Researcher: A glutamate in a loop sits in the middle of this site, with antibody side chains gathered around it. The target is the Chromosome LG6 open reading frame protein (human C15orf40), or one domain of it, and the binder is an antibody Fv.

Target: MPRKQKEVKTPDSGPVTRDKTGSVSITVHAKPGSKHSSITDVSSQAVGVSIAAPPTDGEANTELVRYLAEVLELKKSQISLDKGSRSRDKVIKVDSSLDPEEVLKRLRQAAS

Starting Fv: VH: EVQLVESGGGLIQPGGSLRLSCAASGLILRFSKISWVRQAPGKGLEWVSVISIIGNTYYADSVKGRFTISRDNSKNTLYLQMNSLRAEDTAVYYCARSYLGKVSWGQGTLVTVSS VL: DIQMTQSPSSLSASVGDRVTITCQASQDVDGELNWYQQKPGKAPKLLIYDASKLQTGVPSRFSGSGSGTDFTFTISSLQPEDIATYYCQQSDSLRWTFGQGTRLEIK

The two are predicted to dock like this:
Amino acid sequence: MPRKQKEVKTPDSGPVTRDKTGSVSITVHAKPGSKHSSITDVSSQAVGVSIAAPPTDGEANTELVRYLAEVLELKKSQISLDKGSRSRDKVIKVDSSLDPEEVLKRLRQAAS
Amino acid sequence: EVQLVESGGGLIQPGGSLRLSCAASGLILRFSKISWVRQAPGKGLEWVSVISIIGNTYYADSVKGRFTISRDNSKNTLYLQMNSLRAEDTAVYYCARSYLGKVSWGQGTLVTVSS
Amino acid sequence: DIQMTQSPSSLSASVGDRVTITCQASQDVDGELNWYQQKPGKAPKLLIYDASKLQTGVPSRFSGSGSGTDFTFTISSLQPEDIATYYCQQSDSLRWTFGQGTRLEIK
């Protein structure tokens, strides 16, 4: 079924883009130590994510992956941390048929 | 600590309507994936409906078109609107919330559909 | 939907016995498998989550194992208070499904 939307997006700009392999990537600014996980904002630069995780980076990364899988309604195995395992600025890879516009829409729907 | 309290159950005739409520505390429903699960007397557990954290709704085939799940974030309350009730809808209805693989349950509210 | 086949549907055992209940999923559930205990008139009580993790406050005689499609729940030494019906449940899908239950009785 043909899609009419290819003309509305700039997938190489903004927080949700396609990488060279055609996979969807999300640029995340992580904020650990929150009471609950949530999308705090969606800017032109990054998706702010509060993370309800214990103080260790490994647990924060695990919770980030879990939370984004819930938001995107995908399996955790479809969400992976590509870059920034020890940094608040992270890149998340999404292995699915969702295009960047749909991913961005779901992230905005989860935003508070 | 998480608490879920269901209410609104009762006796209703076939074809009638009933709205169940699930009041939540110790969690914020706005940020939660939360479900209705029912159990007919002497029977097993049957998933009924879920609302995802982005607000998408899904239903068991047995209730689709008759039941509507919703939430009111300002009241931190989940609802199940049940229309066109049938005898086979007789069950204890639980709300249940999944977080970090764990599931928290309310105490349940009984719905009896009988002439 | 993901079908959950639980075995046996009922069993009777003596105090101190090792009890094993199995659950088979119709497709891989990525270890998103819970075990519940339910006593009459009560809500299900979570015992095991993520196939093998023990819920806080649950005695260590309860355990779970398995991956993919095949899962096992074990009570290492049955106690009188373990009389209940036990259910497996997959949470890999938003559309949860449950095993039909196993009624456990003490001889």

How do they meet?

Modeller: All structures and outcomes here are computed predictions, with no experimental check. Numbering runs sequentially along each chain.

That glutamate is target Glu73, which accepts hydrogen bonds from heavy Ser52, Asn56 and Tyr58 in CDR-H2. Heavy Ile53 and Ile54 rest against neighbouring helices, and heavy Lys33 pairs with target Glu70. Acidic light-chain residues meet target Lys75 and Lys76.

Researcher: What happens with heavy Ser32→Asn/Ile54→Gly?

Modeller: Predicted affinity is lower than for the start. Position 32, in CDR-H1, makes no lasting contact either way. Ile54 lies against target Val71, Glu73, Arg106, Gln109 and Ala110, whereas glycine only grazes Gln109. That lost packing is the likely cause, though this design doesn't separate the swaps.

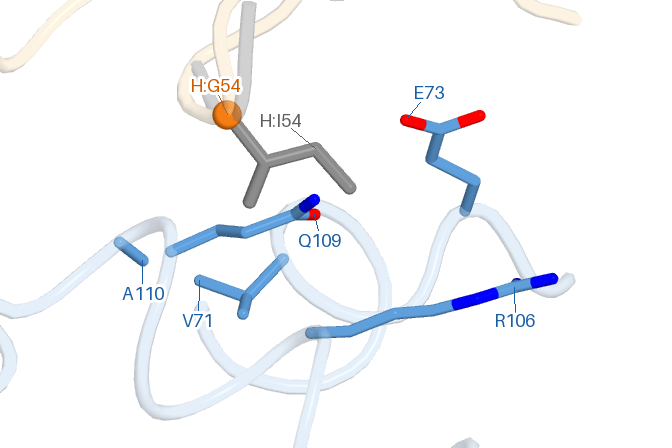
Heavy Ile54→Gly near target Val71, Glu73, Arg106, Gln109 and Ala110, with the old side chain gray, the new residue orange and the target blue. Dashes in these pictures mark polar contacts in a single prediction; the text goes by what most predictions agree on, which may be fewer bonds.

Researcher: And heavy Ser52→Leu?

Modeller: It is far inferior by the score. Serine hydrogen-bonds to target Glu73, but with leucine the antibody has no reliable placement. Leucine is bulkier and cannot donate that bond, and either could matter.

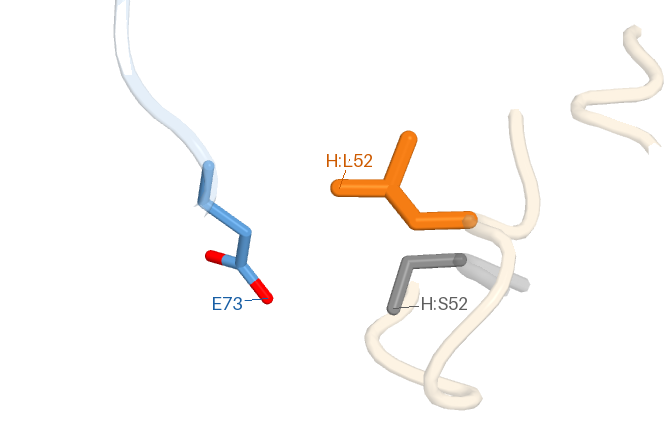
Heavy Ser52→Leu beside target Glu73.

Researcher: What about heavy Ser52→Arg?

Modeller: Predicted affinity is much lower, and again the docking is uncertain. Arginine could in principle replace serine's bond to target Glu73 with a salt bridge, so I suspect it is too long for the space.

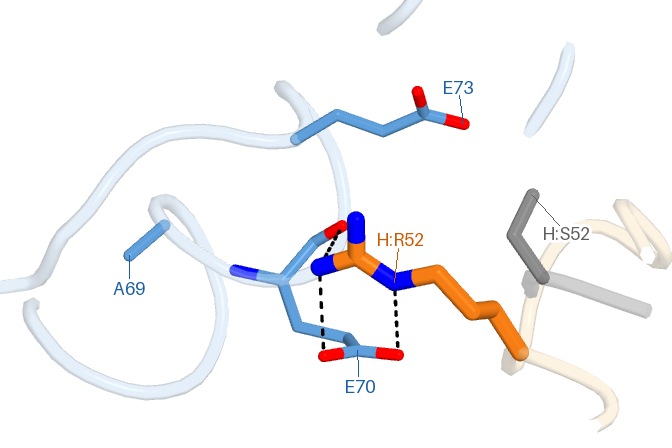
Heavy Ser52→Arg with target Ala69, Glu70 and Glu73.

Researcher: How does heavy Ser52→Thr fare?

Modeller: It is predicted to stabilize the complex and becomes the current lead. Threonine keeps the hydrogen bond to target Glu73 and also presses against that residue. Its extra methyl group plausibly fills a little space without displacing the hydroxyl.

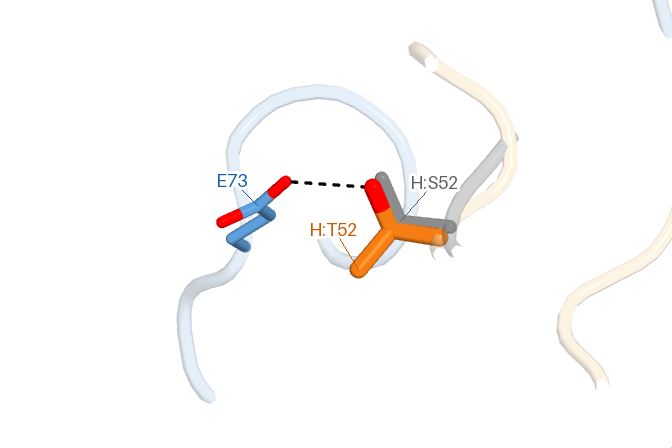
Heavy Ser52→Thr next to target Glu73.

Researcher: What of heavy Tyr58→Leu/light Leu94→Arg?

Modeller: The pair is inferior to the current lead by the score. Light Arg94, in CDR-L3, forms a salt bridge with target Glu73, which the old leucine only brushed. But heavy position 58 loses tyrosine's hydrogen bond and packing with that glutamate, and neighbouring contacts rearrange. The new bridge apparently doesn't compensate, though neither swap is seen alone.

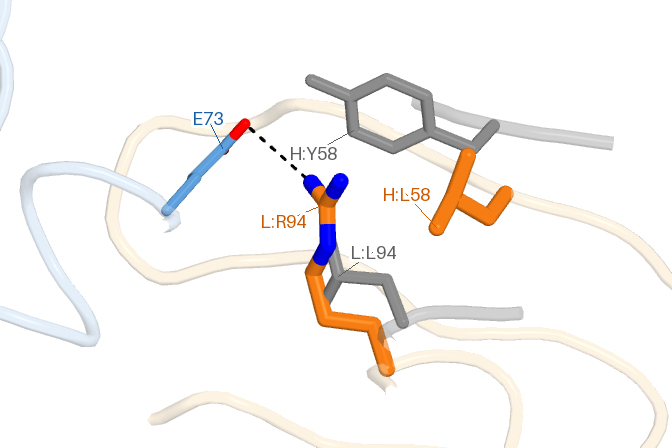
Heavy Tyr58→Leu/light Leu94→Arg around target Glu73.

Researcher: And light Arg95→Ala?

Modeller: Predicted affinity is essentially unchanged, so the current lead stays. Neither side chain at this CDR-L3 position holds a contact with the target.

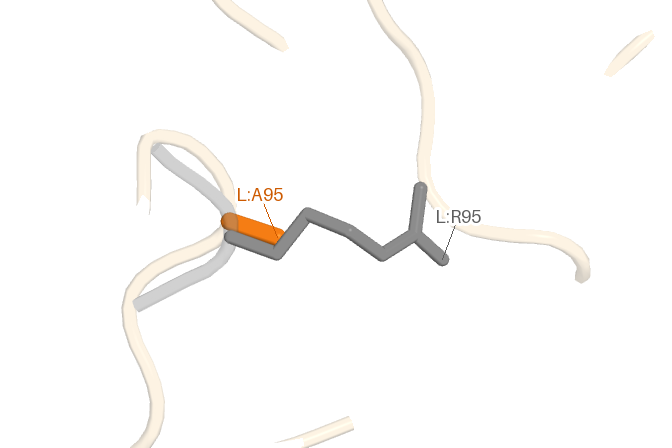
Light Arg95→Ala, with no target residue near enough to draw.

Researcher: What does heavy Tyr99→Trp do?

Modeller: It is predicted to destabilize the complex. In CDR-H3, tyrosine skims target Arg66 and tryptophan skims Ala52, so the larger ring gains little. Heavy Leu100 also loses Arg66, and heavy Ile53 loses Val71, suggesting that the bulk disturbs nearby packing.

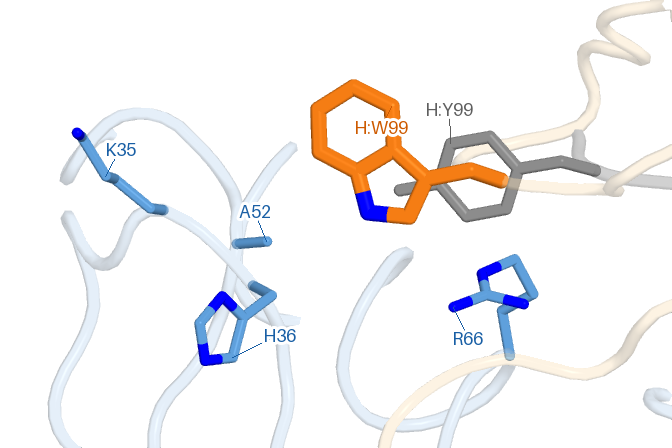
Heavy Tyr99→Trp among target Lys35, His36, Ala52 and Arg66.

Researcher: How about heavy Thr52→Asn/Leu100→Phe?

Modeller: Predicted affinity falls far below the current lead's. Asn52 still hydrogen-bonds to target Glu73 but lacks threonine's packing. Phe100 keeps leucine's contact with target Arg66 and adds Glu63. Meanwhile heavy Ile54 comes away from Glu73, Arg106 and Gln109, which may explain the drop, but either swap could be responsible.

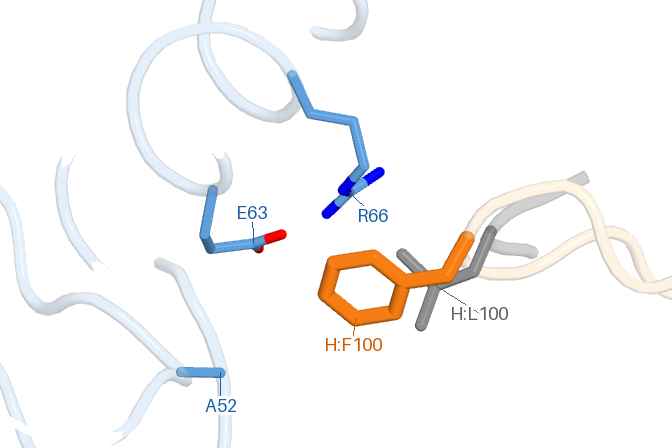
Heavy Leu100→Phe with target Ala52, Glu63 and Arg66.

Researcher: And heavy Ile54→Gly by itself?

Modeller: By the score, it is far inferior. Isoleucine's broad contact across the target helices shrinks to a glancing touch on Gln109, and heavy Ile53 loses Val71. With this swap isolated, the branched hydrophobic side chain looks like an anchor, although glycine may also loosen the loop.

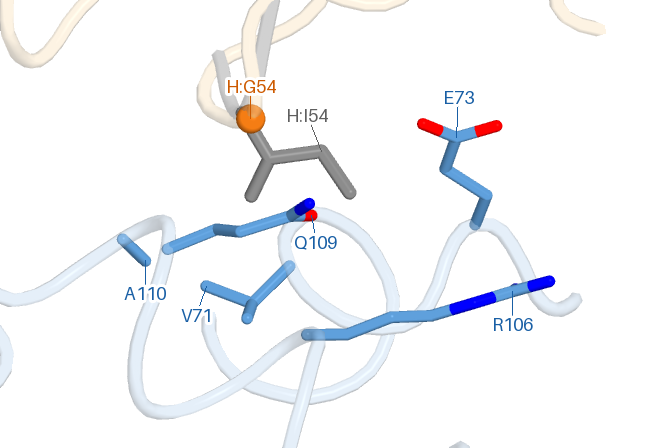
Heavy Ile54→Gly facing target Val71, Glu73, Arg106, Gln109 and Ala110.

Researcher: What about light Glu32→Gly?

Modeller: The design is about level by the score and isn't kept. The salt bridge from CDR-L1 to target Lys76 disappears, as does heavy Ile54's contact with Glu73. That bridge seems to contribute little, as is common for charge pairs exposed to water.

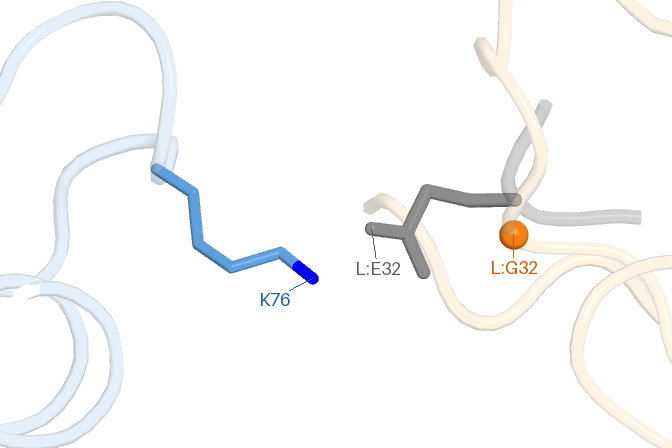
Light Glu32→Gly opposite target Lys76.

Researcher: What comes of heavy Thr52→Arg/Ile54→Gly?

Modeller: Together they are predicted to destabilize the complex greatly. The swaps remove threonine's hydroxyl beside target Glu73 and isoleucine's packing surface, and no dependable arrangement emerges. That fits the earlier designs with arginine at 52 or glycine at 54 alone.

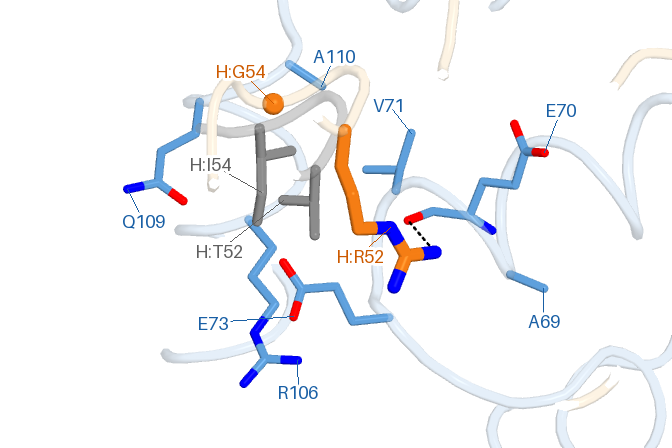
Heavy Thr52→Arg/Ile54→Gly with target Ala69, Glu70, Val71, Glu73, Arg106, Gln109 and Ala110.

Researcher: And heavy Leu100→Gln?

Modeller: Predicted affinity is higher, making this the current lead. Glutamine keeps leucine's contact with target Arg66 and adds a hydrogen bond to Glu63, although heavy Ile53 slips off Val71. An amide probably suits this charged stretch of helix better than a pure hydrocarbon does.

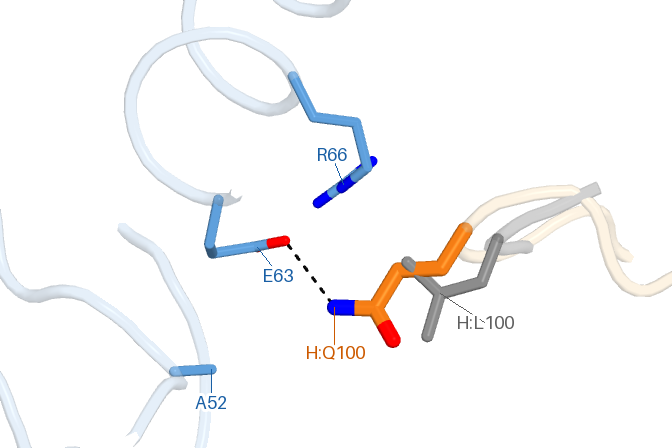
Heavy Leu100→Gln near target Ala52, Glu63 and Arg66.

Researcher: How does heavy Thr52→His compare?

Modeller: It is much inferior by the score. Histidine touches target Glu70, Val71 and Glu73, but its hydrogen bond goes to the Glu70 backbone instead of Glu73, and heavy Ile53 loses Tyr67. The ring seems to crowd a spot that fits threonine.

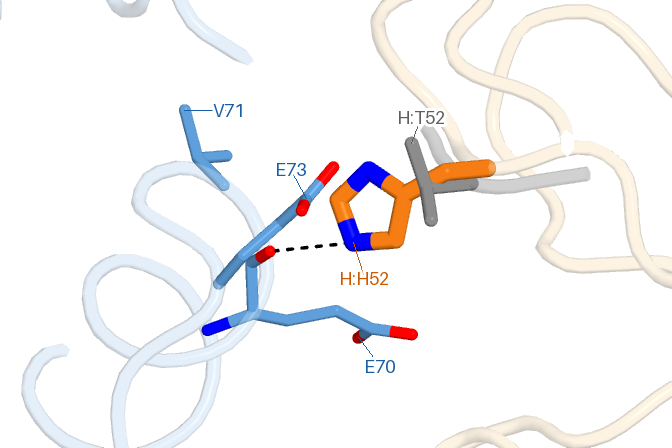
Heavy Thr52→His against target Glu70, Val71 and Glu73.

Researcher: What about heavy Phe31→Ile/Tyr99→Phe?

Modeller: This design is superior by the score and takes over as the current lead. Ile31, in CDR-H1, keeps phenylalanine's contacts with target His36 and Ser38. Phe99 settles against Arg66, which tyrosine only skimmed. Heavy Ile53 gains Val71 and Ala110, while heavy Arg30 loses its bond to the Ala110 backbone. The trimmer side chains may allow closer seating, but neither can be credited alone.

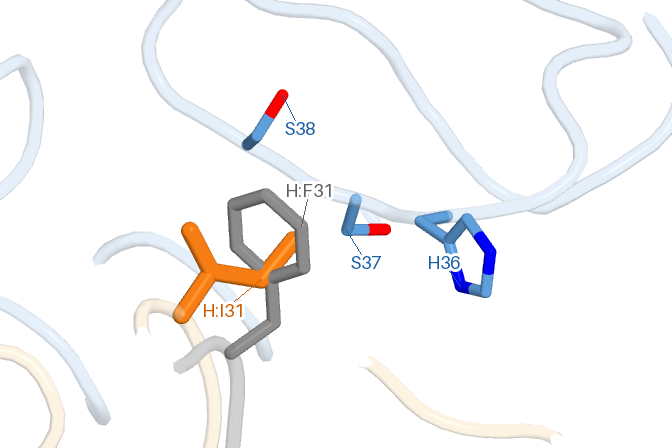
Heavy Phe31→Ile beside target His36, Ser37 and Ser38.

Researcher: And heavy Asn56→Glu?

Modeller: Predicted affinity is far lower. Asparagine lies against target Glu73 and donates a hydrogen bond to it, while glutamate hardly reaches it. The swap removes a donor and brings like charges together, so repulsion is a reasonable explanation.

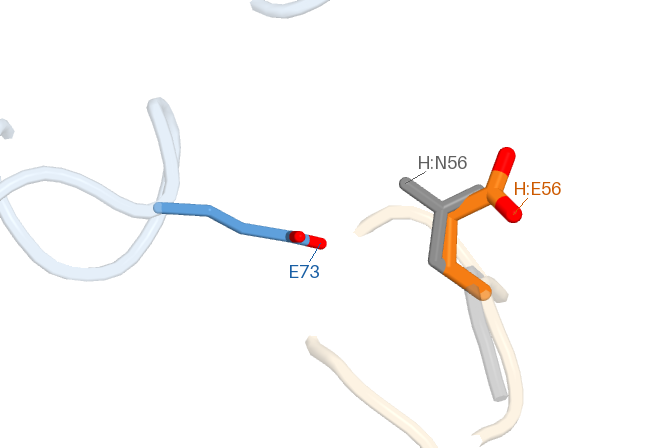
Heavy Asn56→Glu near target Glu73.

Researcher: What happens with heavy Gln100→Arg?

Modeller: The swap is predicted to destabilize the complex. In the current lead, glutamine hydrogen-bonds to target Glu63 and the Ala52 backbone and rests on Arg66. Arginine keeps the backbone bond, touches Ala53 and forms a salt bridge with Glu63, but leaves Arg66. Its positive charge may sit poorly beside that target arginine.

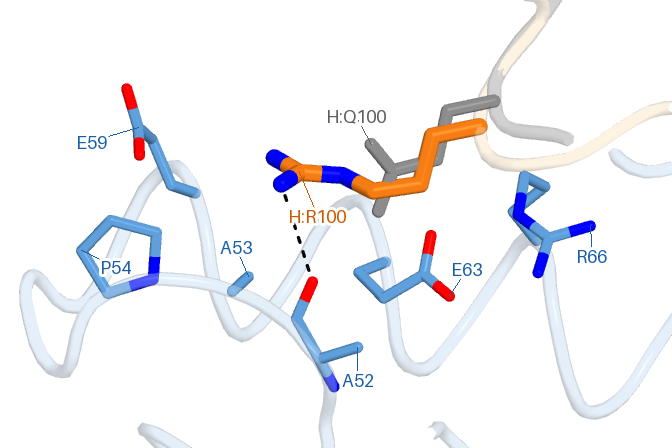
Heavy Gln100→Arg among target Ala52, Ala53, Pro54, Glu59, Glu63 and Arg66.

Researcher: And heavy Thr52→His on this newer lead?

Modeller: Again, predicted affinity is much lower. This time histidine keeps threonine's hydrogen bond to target Glu73 and adds one to the Glu70 backbone. Yet heavy Lys33 loses its packing on Glu70, and heavy Ile54 leaves Glu73. Supplying the bond is apparently not enough when the side chain is this large.

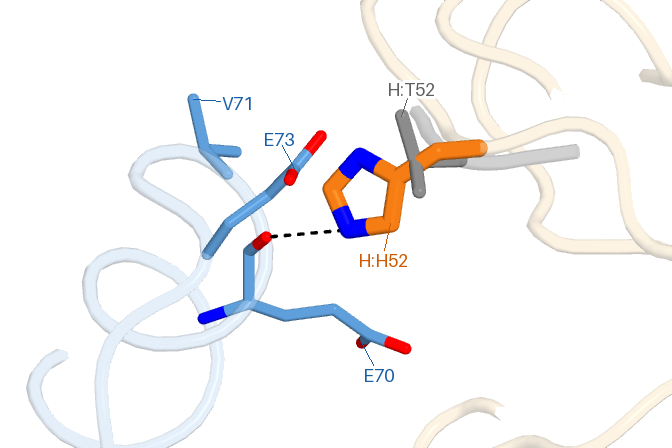
Heavy Thr52→His with target Glu70, Val71 and Glu73.

Researcher: What does heavy Lys33→Asn do?

Modeller: It is predicted to destabilize the complex severely. Lysine, in CDR-H1, lies along target Glu70 and forms a salt bridge with it, while the shorter, neutral asparagine holds no contact. The antibody shifts position, and heavy Gln100 loses its hold on Glu63 and Arg66. This bridge probably helps set the whole orientation.

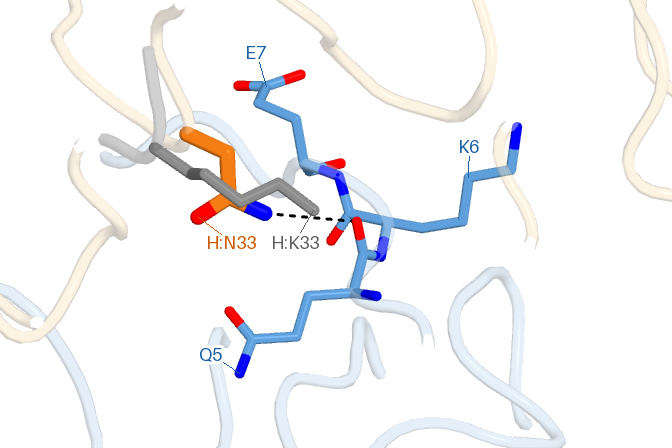
Heavy Lys33→Asn, with the old binder overlaid on the new pose and target Gln5, Lys6 and Glu7 drawn.

Researcher: Which design is best overall?

Modeller: The one carrying heavy Phe31→Ile/Ser52→Thr/Tyr99→Phe/Leu100→Gln, with the light chain unchanged. Its predicted affinity is far higher than the start's, and its interface is modelled with confidence.

Its sequence: VH: EVQLVESGGGLIQPGGSLRLSCAASGLILRISKISWVRQAPGKGLEWVSVITIIGNTYYADSVKGRFTISRDNSKNTLYLQMNSLRAEDTAVYYCARSFQGKVSWGQGTLVTVSS VL: DIQMTQSPSSLSASVGDRVTITCQASQDVDGELNWYQQKPGKAPKLLIYDASKLQTGVPSRFSGSGSGTDFTFTISSLQPEDIATYYCQQSDSLRWTFGQGTRLEIK

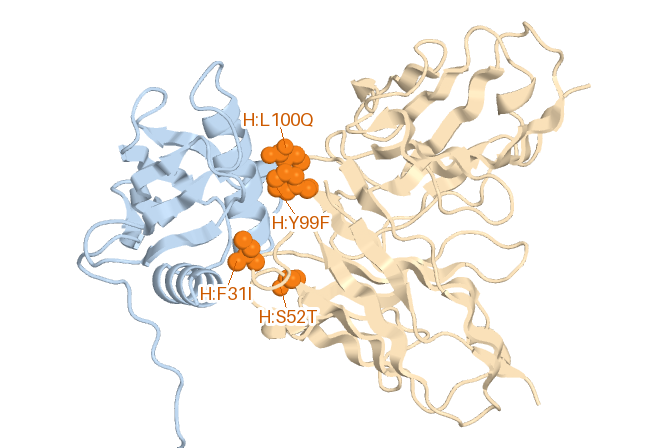
The final complex, with the target pale blue, the binder pale orange and side chains that differ from the start as orange spheres.

Researcher: So what does this target want from a binder?

Modeller: The predictions favor neutral hydrogen-bond donors around target Glu73: threonine at heavy 52, asparagine at 56 and probably tyrosine at 58. They favor isoleucine at heavy 54, beside Ile53, covering the helices around target Val71 and Ala110, and lysine at heavy 33 for Glu70. At heavy 100, glutamine suits target Glu63 and Arg66, while heavy Ile31 and Phe99 are supported only as a pair. Light 32 and 95 appear tolerant, and the light chain's bridges to Lys75 go untested.

The things to avoid, on these predictions, are bulk at heavy 52, glycine at 54, negative charge at 56, tryptophan at 99, arginine in place of Gln100 and loss of the Lys33 bridge.